# Mutating a minibinder against Mini-ribonuclease 3

The target is Mini-ribonuclease 3, an RNA-processing enzyme from Clostridiaceae. Its binding site is a mostly helical surface with adjoining loops.

Target sequence: MLDNLLFKELNQKEARLLNPLQLALIGDGVYEVFIRNYILFENRGLSAHKLHVKAITYVKAHAQSQIMKALEELLTEDETYIYKRGRNAKSGTVPKNADVVEYRTATGFEALIGYLYLTNQKERLSEILLKTIEVKE

Starting binder, 77 residues: MSIKEKLREWLAEEFSIKDMKALYLIFKNDLEKFEYEVKGVLEEFFEENGGNLSEEQLKELAKVFLEEAEEKYYENQ

A model of the two together, with the target as the first chain:
Amino acid sequence: MLDNLLFKELNQKEARLLNPLQLALIGDGVYEVFIRNYILFENRGLSAHKLHVKAITYVKAHAQSQIMKALEELLTEDETYIYKRGRNAKSGTVPKNADVVEYRTATGFEALIGYLYLTNQKERLSEILLKTIEVKE
Amino acid sequence: MSIKEKLREWLAEEFSIKDMKALYLIFKNDLEKFEYEVKGVLEEFFEENGGNLSEEQLKELAKVFLEEAEEKYYENQ
């Protein structure tokens, strides 16, 4: 019987063994789906192209880094550990013209989201994601 | 009214000042990336009875779009 890969769950020990950049890869996708859903449901009359452009204002590294300033004090010890691993992970491909601090902070944010998703912490993930909307607005 | 002025009016109806300010901050140093991201929106603007956006028009109008975003960013100084 095949697992449901969309909702496959890792225990916290397994998830902590993942490279933080692997967590960030997953978190990038999860956050984008959340933001696109939010933008869609707030703007049902907008075309897909306009929804895309509006979503960029939430998902780009600059926006994610500003969100994390408000979130850091709300994180548990476990979540802070994951965030810091993602923030401190060495990446060989920081985009040109990117603020390195912003880029690393965004990577930490994405690692946190990926961790909460992969460990099926649905209520906590929802709380964090909703907070990102409150901070952004 | 010129095509550029029509675009500016249309953008004011379709994107909030907050959206425009954020787009400027994100793309101010990367017009080429901005062109890529806004192509679909510009095609919608230009699309009337089957019109197509040429590569030259895309570059020109994307520049106008980003200039409008810049203007909104600095408007309250």

The site centres on target residues His49 to Thr57, with Ser47, Lys60 and Lys136 nearby. All structures and binding effects here are computed predictions, not measurements. Each step mutates the incumbent, the best binder so far, which stays unchanged unless a variant improves on it.

## Phenylalanine 15 to methionine

Binder Phe15, in a loop, rests against target Val53 and Lys54. What happens with methionine there?

Computed binding is about level. Met15 only grazes Val53, while binder Asp19 gains packing against Lys54, which may compensate.

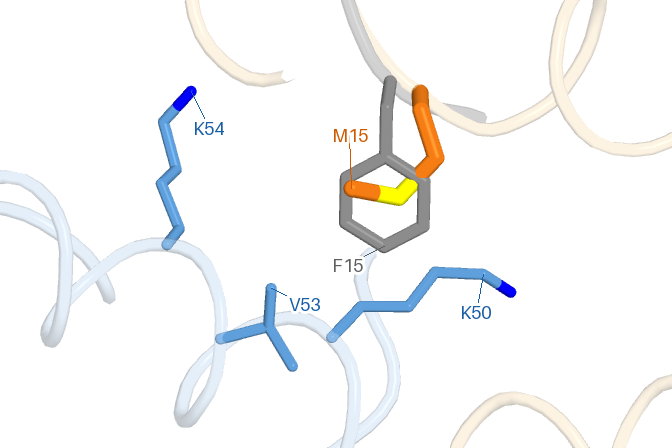
Phenylalanine 15 (gray) to methionine (orange), with target Lys50, Val53 and Lys54 (blue). Each close-up shows one of several predicted models, with close polar atoms joined by dashes; the discussion ignores those that don't recur across predictions.

## Alanine 22 to arginine

Binder Ala22, in helix 2, touches target Thr57. How does a long, charged arginine fare?

It is expected to reduce affinity. Arg22 still meets Thr57, and binder Gly40 gains a backbone hydrogen bond to target His49. These contacts do not explain the loss, though positive charge may be unwelcome near target Lys136.

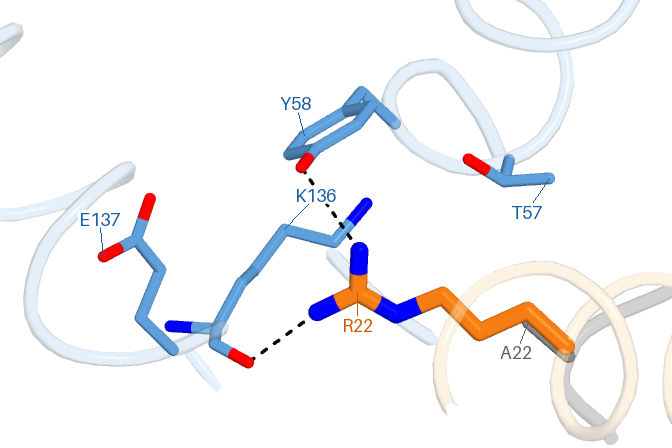
Alanine 22 to arginine, with target Thr57, Tyr58, Lys136 and Glu137.

## Valine 38 to arginine

Binder Val38, in helix 3, lies against target Val53. What does arginine do here?

The modelled interaction gets much weaker, and the binder can no longer be placed reliably. A large charged group probably suits this nonpolar contact poorly.

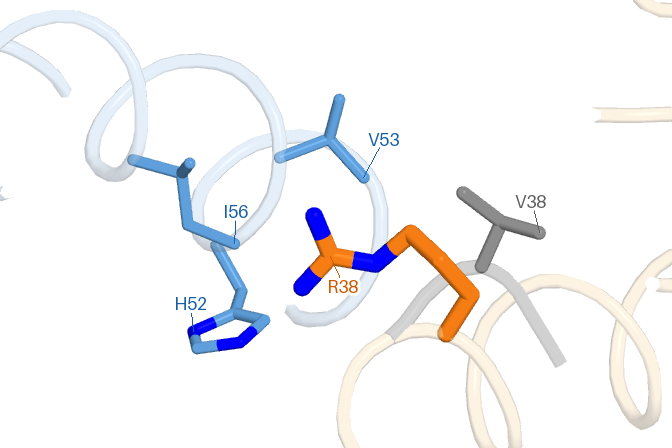
Valine 38 to arginine, with target His52, Val53 and Ile56.

## Glutamate 44 to aspartate

Binder Glu44, in helix 3, hydrogen-bonds to target Ser47 and leans on His49. Does shortening it matter?

Predicted affinity hardly moves. Asp44 keeps both contacts, and both it and the binder's Gly40 backbone gain hydrogen bonds to His49. Binder Trp10 loses its packing against target Lys50, perhaps cancelling the gains.

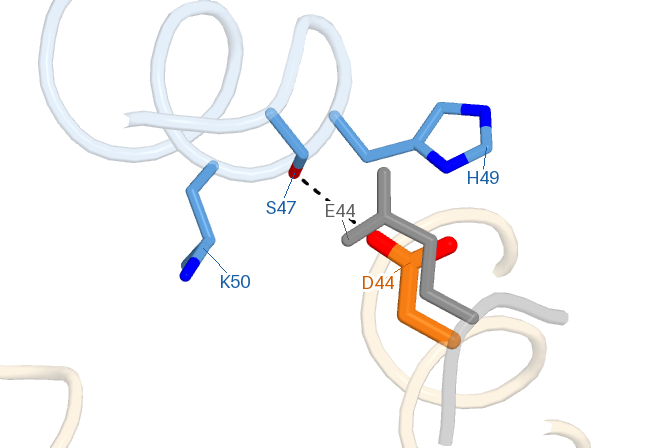
Glutamate 44 to aspartate, with target Ser47, His49 and Lys50.

## Lysine 18 to phenylalanine

Binder Lys18, in helix 2, just brushes target Lys136 and Glu137. What does an aromatic ring change?

Computed binding stays much the same. Phe18 settles against target Tyr58 and Lys136, but this packing may be too peripheral to count for much.

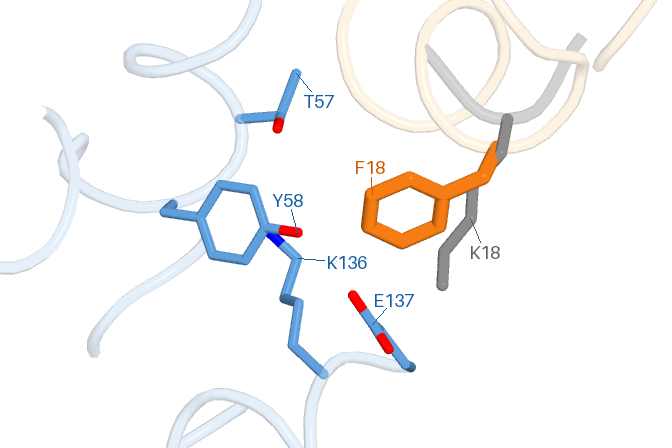
Lysine 18 to phenylalanine, with target Thr57, Tyr58, Lys136 and Glu137.

## Glutamate 44 to leucine

What if binder Glu44, the partner of target Ser47 and His49, becomes a nonpolar leucine?

Computed binding falls sharply, leaving no trustworthy model of the complex. Leucine's side chain cannot hydrogen-bond. Since aspartate is tolerated, the polar link to Ser47 likely matters more than side-chain length.

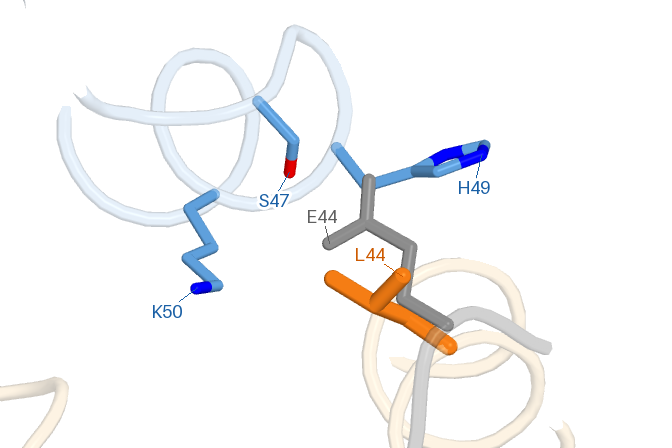
Glutamate 44 to leucine, with target Ser47, His49 and Lys50.

## Leucine 23 to arginine

Binder Leu23, in helix 2, covers target Val53 and Thr57. How does arginine compare?

It is expected to hurt badly, and the binder's position becomes uncertain. The likely cause is a charge buried mid-interface, with no acidic target residue to pair with.

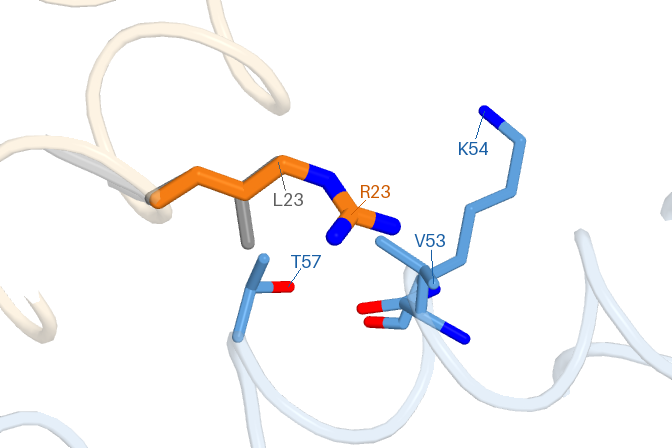
Leucine 23 to arginine, overlaid on the incumbent's pose, with target Val53, Lys54 and Thr57.

## Valine 41 to tryptophan

Binder Val41, in helix 3, contacts target His49, Lys50 and Val53. What comes of a much larger hydrophobic side chain?

Predicted affinity drops steeply, with no dependable binding arrangement. Valine probably fills the available space already, so tryptophan would push the helices apart.

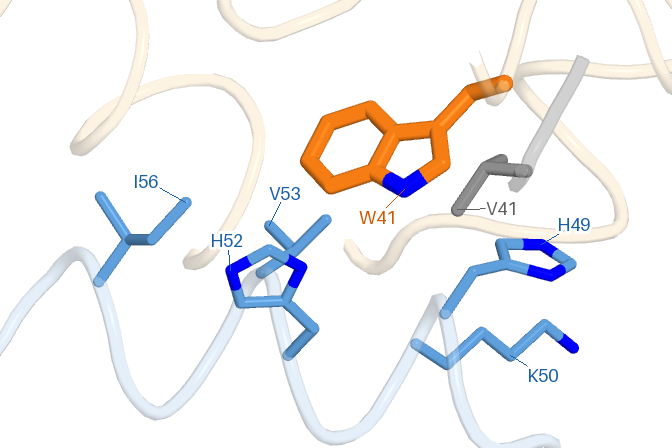
Valine 41 to tryptophan, with target His49, Lys50, His52, Val53 and Ile56.

## Asparagine 29 to tyrosine and valine 41 to proline

Binder Asn29, in a loop, skims target Asn97, while binder Val41 meets target His49, Lys50 and Val53. What follows when they become tyrosine and proline, respectively?

The modelled interaction is far weaker, and its geometry is in doubt. Proline may distort helix 3, since it lacks the backbone hydrogen that helices use for bonding, but neither mutation is tested alone.

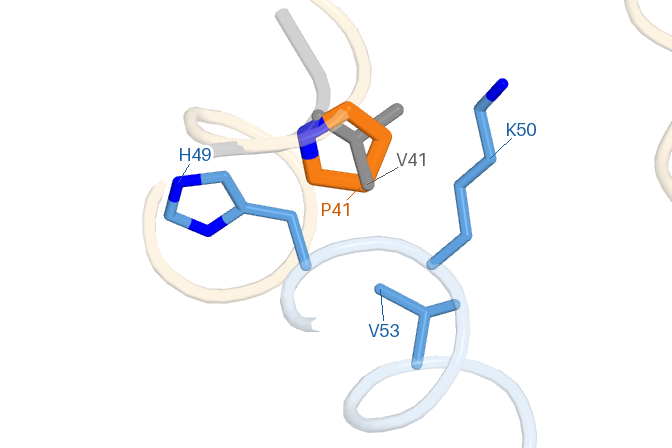
Valine 41 to proline, with target His49, Lys50 and Val53.

## Phenylalanine 27 to isoleucine

Binder Phe27, in helix 2, presses on target Ile56. What is the effect of trading its ring for isoleucine?

The mutation is expected to reduce affinity greatly, and no convincing complex emerges. Hydrophobicity alone seems insufficient: the shorter, branched side chain may lack the ring's reach and flat face.

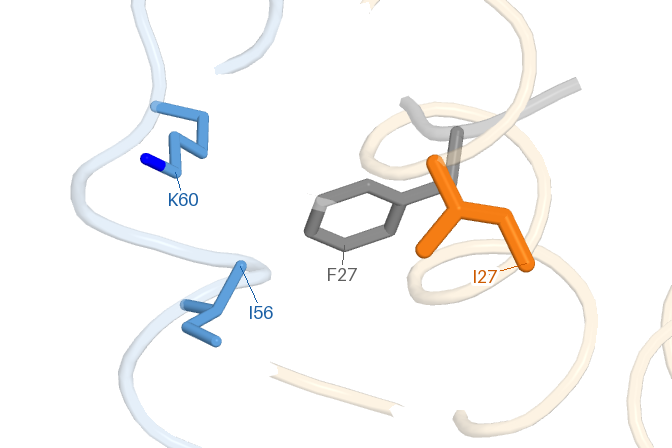
Phenylalanine 27 to isoleucine, overlaid on the incumbent's pose, with target Ile56 and Lys60.

## Glutamate 37 to aspartate

Binder Glu37, in helix 3, hydrogen-bonds to target His52 and lies against Ile56. How does the shorter acid perform?

Computed binding is essentially unchanged. Asp37 makes both contacts, suggesting that either length can present a carboxylate to the histidine.

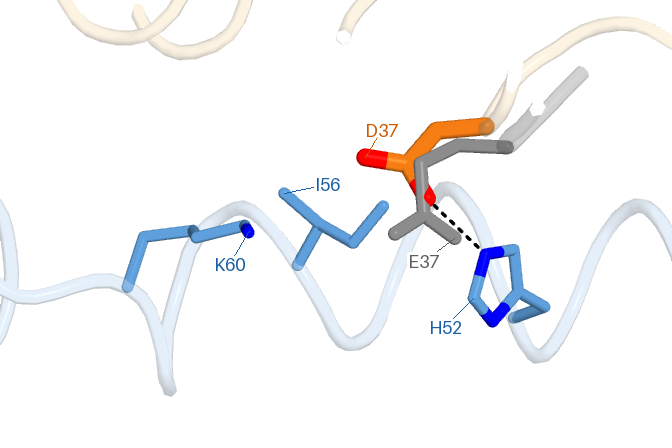
Glutamate 37 to aspartate, with target His52, Ile56 and Lys60.

## Alanine 22 to methionine and phenylalanine 27 to tyrosine

Binder Ala22 touches target Thr57, and binder Phe27 touches target Ile56. What do methionine and tyrosine do together?

The pair is expected to enhance affinity, and this variant becomes the incumbent. Met22 keeps Thr57 and extends to target His62 and Ala63, while Tyr27 preserves the ring against Ile56. Methionine's reach is a plausible cause, but this step cannot divide the credit.

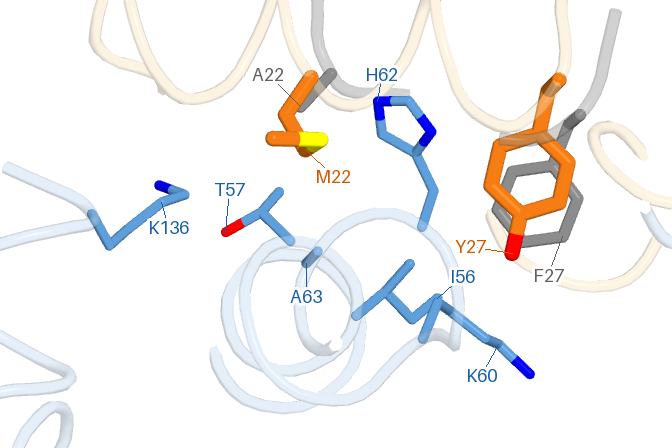
Alanine 22 to methionine and phenylalanine 27 to tyrosine, with target Ile56, Thr57, Lys60, His62, Ala63 and Lys136.

## Valine 38 to isoleucine

In the new incumbent, binder Val38 scarcely reaches target Val53. Does isoleucine's extra carbon make a difference?

The modelled interaction is about as strong, so valine stays. Ile38 does pack against Val53. Set beside the arginine result, this suggests that a modest nonpolar side chain is enough.

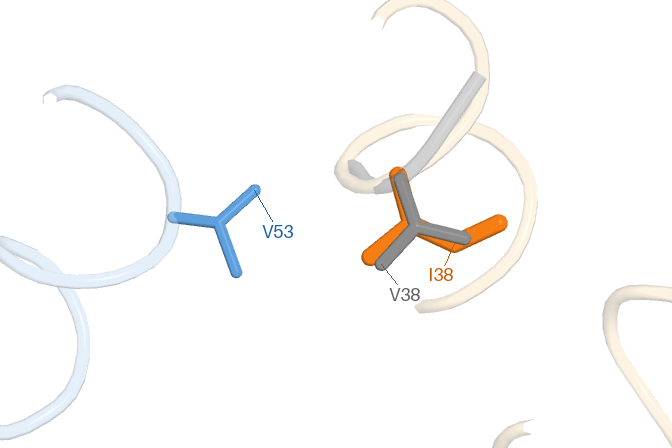
Valine 38 to isoleucine, with target Val53.

## Lysine 18 to glutamate

Binder Lys18 now lies against target Glu137 and hydrogen-bonds to its backbone. What does reversing the charge do?

Computed binding goes up, and Glu18 is carried forward. It only brushes target Lys136, so direct contacts do not explain the gain. Negative charge may suit this lysine-rich surface even at a distance, something neutral phenylalanine cannot offer.

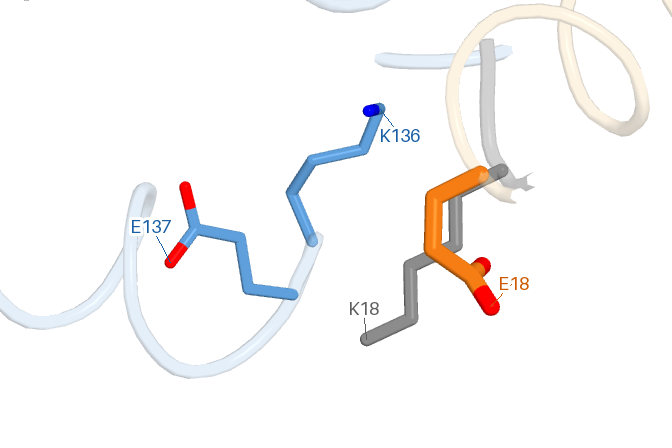
Lysine 18 to glutamate, with target Lys136 and Glu137.

## Phenylalanine 65 to tryptophan

Binder Phe65, in helix 4, has no consistent contact with the target. What happens with a larger ring system?

The modelled interaction gets stronger, and Trp65 joins the incumbent. It reaches target Val53, probably extending the nonpolar cover that binder Phe15, Leu23 and Val41 give that residue.

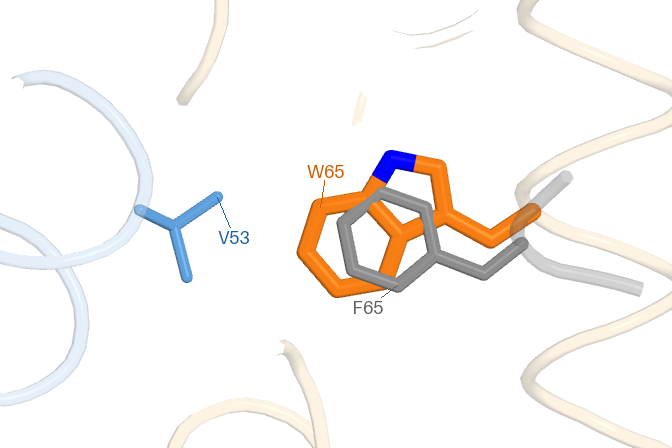
Phenylalanine 65 to tryptophan, with target Val53.

## Aspartate 19 to serine

Binder Asp19, in helix 2, forms salt bridges with target Lys54 and Lys136. How does a small, neutral serine compare?

It is expected to hurt severely, and the prediction cannot settle on a placement. Serine is polar but forms no salt bridges, so the charge pairing likely anchors this side of the interface.

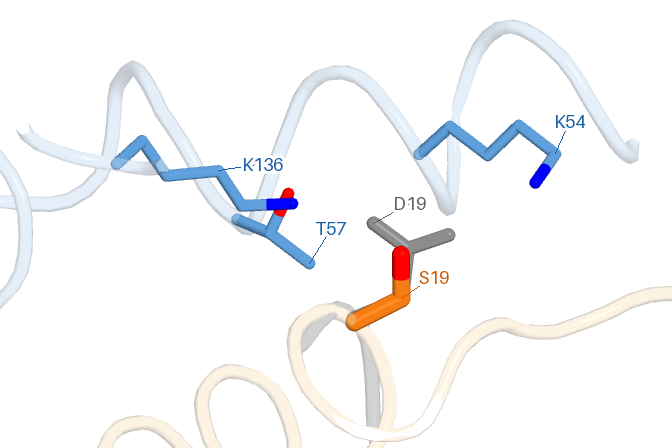
Aspartate 19 to serine, overlaid on the incumbent's pose, with target Lys54, Thr57 and Lys136.

## Glutamate 18 to lysine

Binder Glu18 makes only glancing contact with target Lys136. What if lysine returns, now alongside binder Trp65?

Computed binding goes down a long way. Lys18 regains its packing and hydrogen bond with target Glu137, so the contacts again fail to explain the result. Both directions of this swap point to charge as the likely factor.

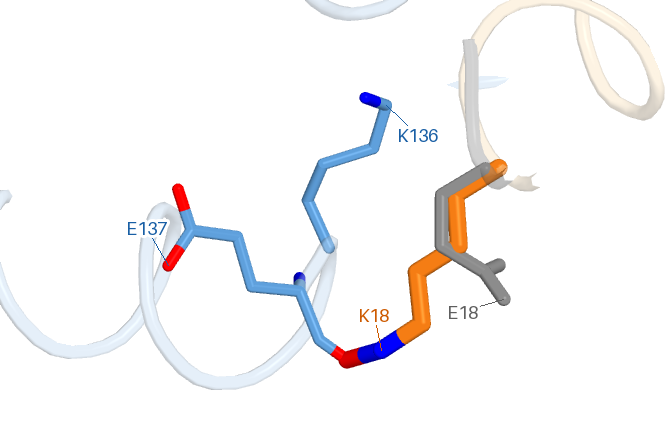
Glutamate 18 to lysine, with target Lys136 and Glu137.

## Methionine 22 to alanine

Binder Met22 rests on target Thr57 and Ala63. What does alanine do with binder Tyr27 left in place?

The modelled interaction weakens greatly. Ala22 holds only Thr57, and binder Leu25 loses its contact with target His62. This isolates a contribution from methionine in the incumbent, probably because it offers reach without arginine's charge.

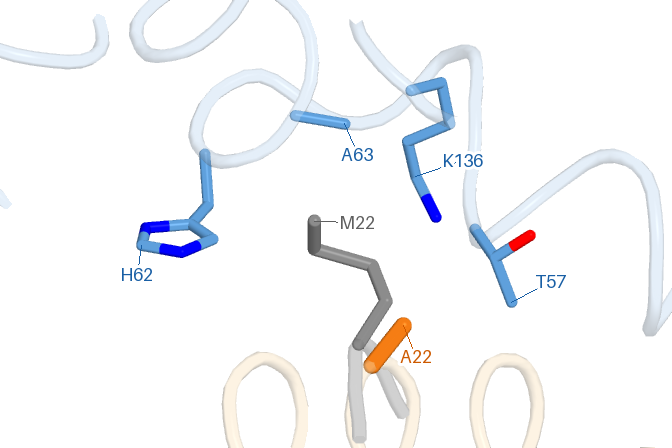
Methionine 22 to alanine, with target Thr57, His62, Ala63 and Lys136.

## Leucine 23 to phenylalanine

Binder Leu23 sits on target Val53 and Thr57. How does an aromatic ring fare there?

It is expected to reduce affinity sharply. Phe23 keeps both contacts and adds target Ile56, but its neighbours rearrange. Binder Glu14 switches its salt bridge from target Lys50 to Lys54, and binder Asp19 loses its bridge to Lys54 while gaining contact with Thr57. Binder Glu37 gains a bridge to target Lys60, and binder Val38 loses its packing on Val53. The ring probably wedges the helices out of their preferred fit.

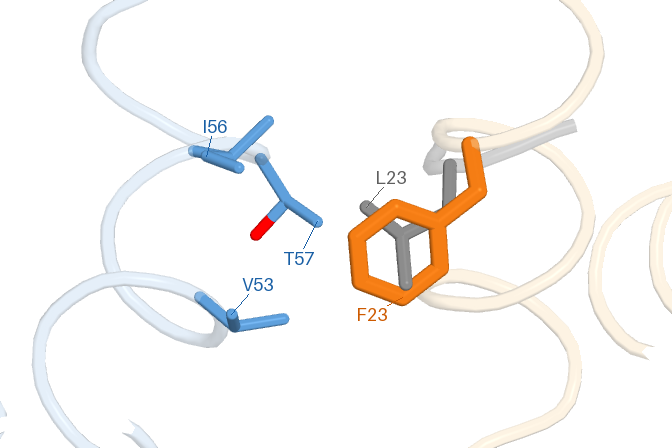
Leucine 23 to phenylalanine, with target Val53, Ile56 and Thr57.

## The resulting design

The best design carries lysine 18 to glutamate, alanine 22 to methionine, phenylalanine 27 to tyrosine and phenylalanine 65 to tryptophan. Its computed binding is far stronger than the starting binder's, and its interface is confidently predicted.

Final sequence: MSIKEKLREWLAEEFSIEDMKMLYLIYKNDLEKFEYEVKGVLEEFFEENGGNLSEEQLKELAKVWLEEAEEKYYENQ

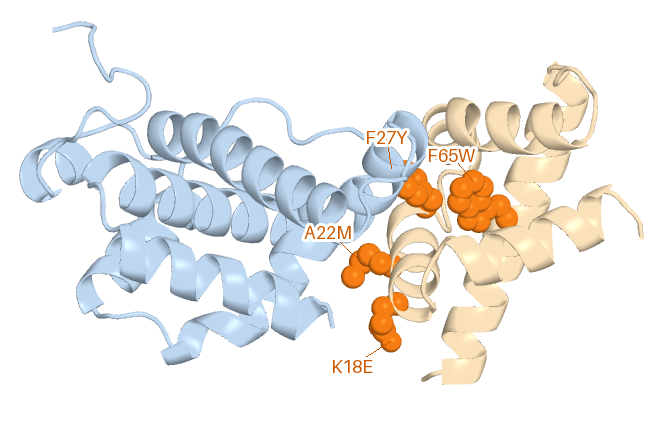
The final complex, with the target pale blue, the binder pale orange and the mutated side chains as orange spheres.

## What the predictions favor

The predictions favor a closely fitted nonpolar centre over target Val53, Ile56 and Thr57. In the binder, that means leucine at 23, valine at 41, valine or isoleucine at 38, and an aromatic ring at 27, with no separate evidence that tyrosine beats phenylalanine. Position 15 accepts phenylalanine or methionine. Extra size is expected to help where there seems to be room: methionine at 22 reaches target Ala63, and tryptophan at 65 reaches Val53.

Around this centre, the models prefer acids. Binder Asp19 pairs with target Lys54 and Lys136, binder Glu14 pairs with target Lys50, and binder Glu18 adds negative charge nearby. Either acid serves at binder positions 37 and 44, hydrogen-bonding to target His52 and Ser47, respectively.

The predictions argue against positive charge at binder positions 18, 22, 23 and 38, bulky rings at 23 and 41, and probably proline within helix 3. They also disfavor giving up the ring at 27 or the acids at 19 and 44, and show that added contacts alone do not ensure stronger computed binding.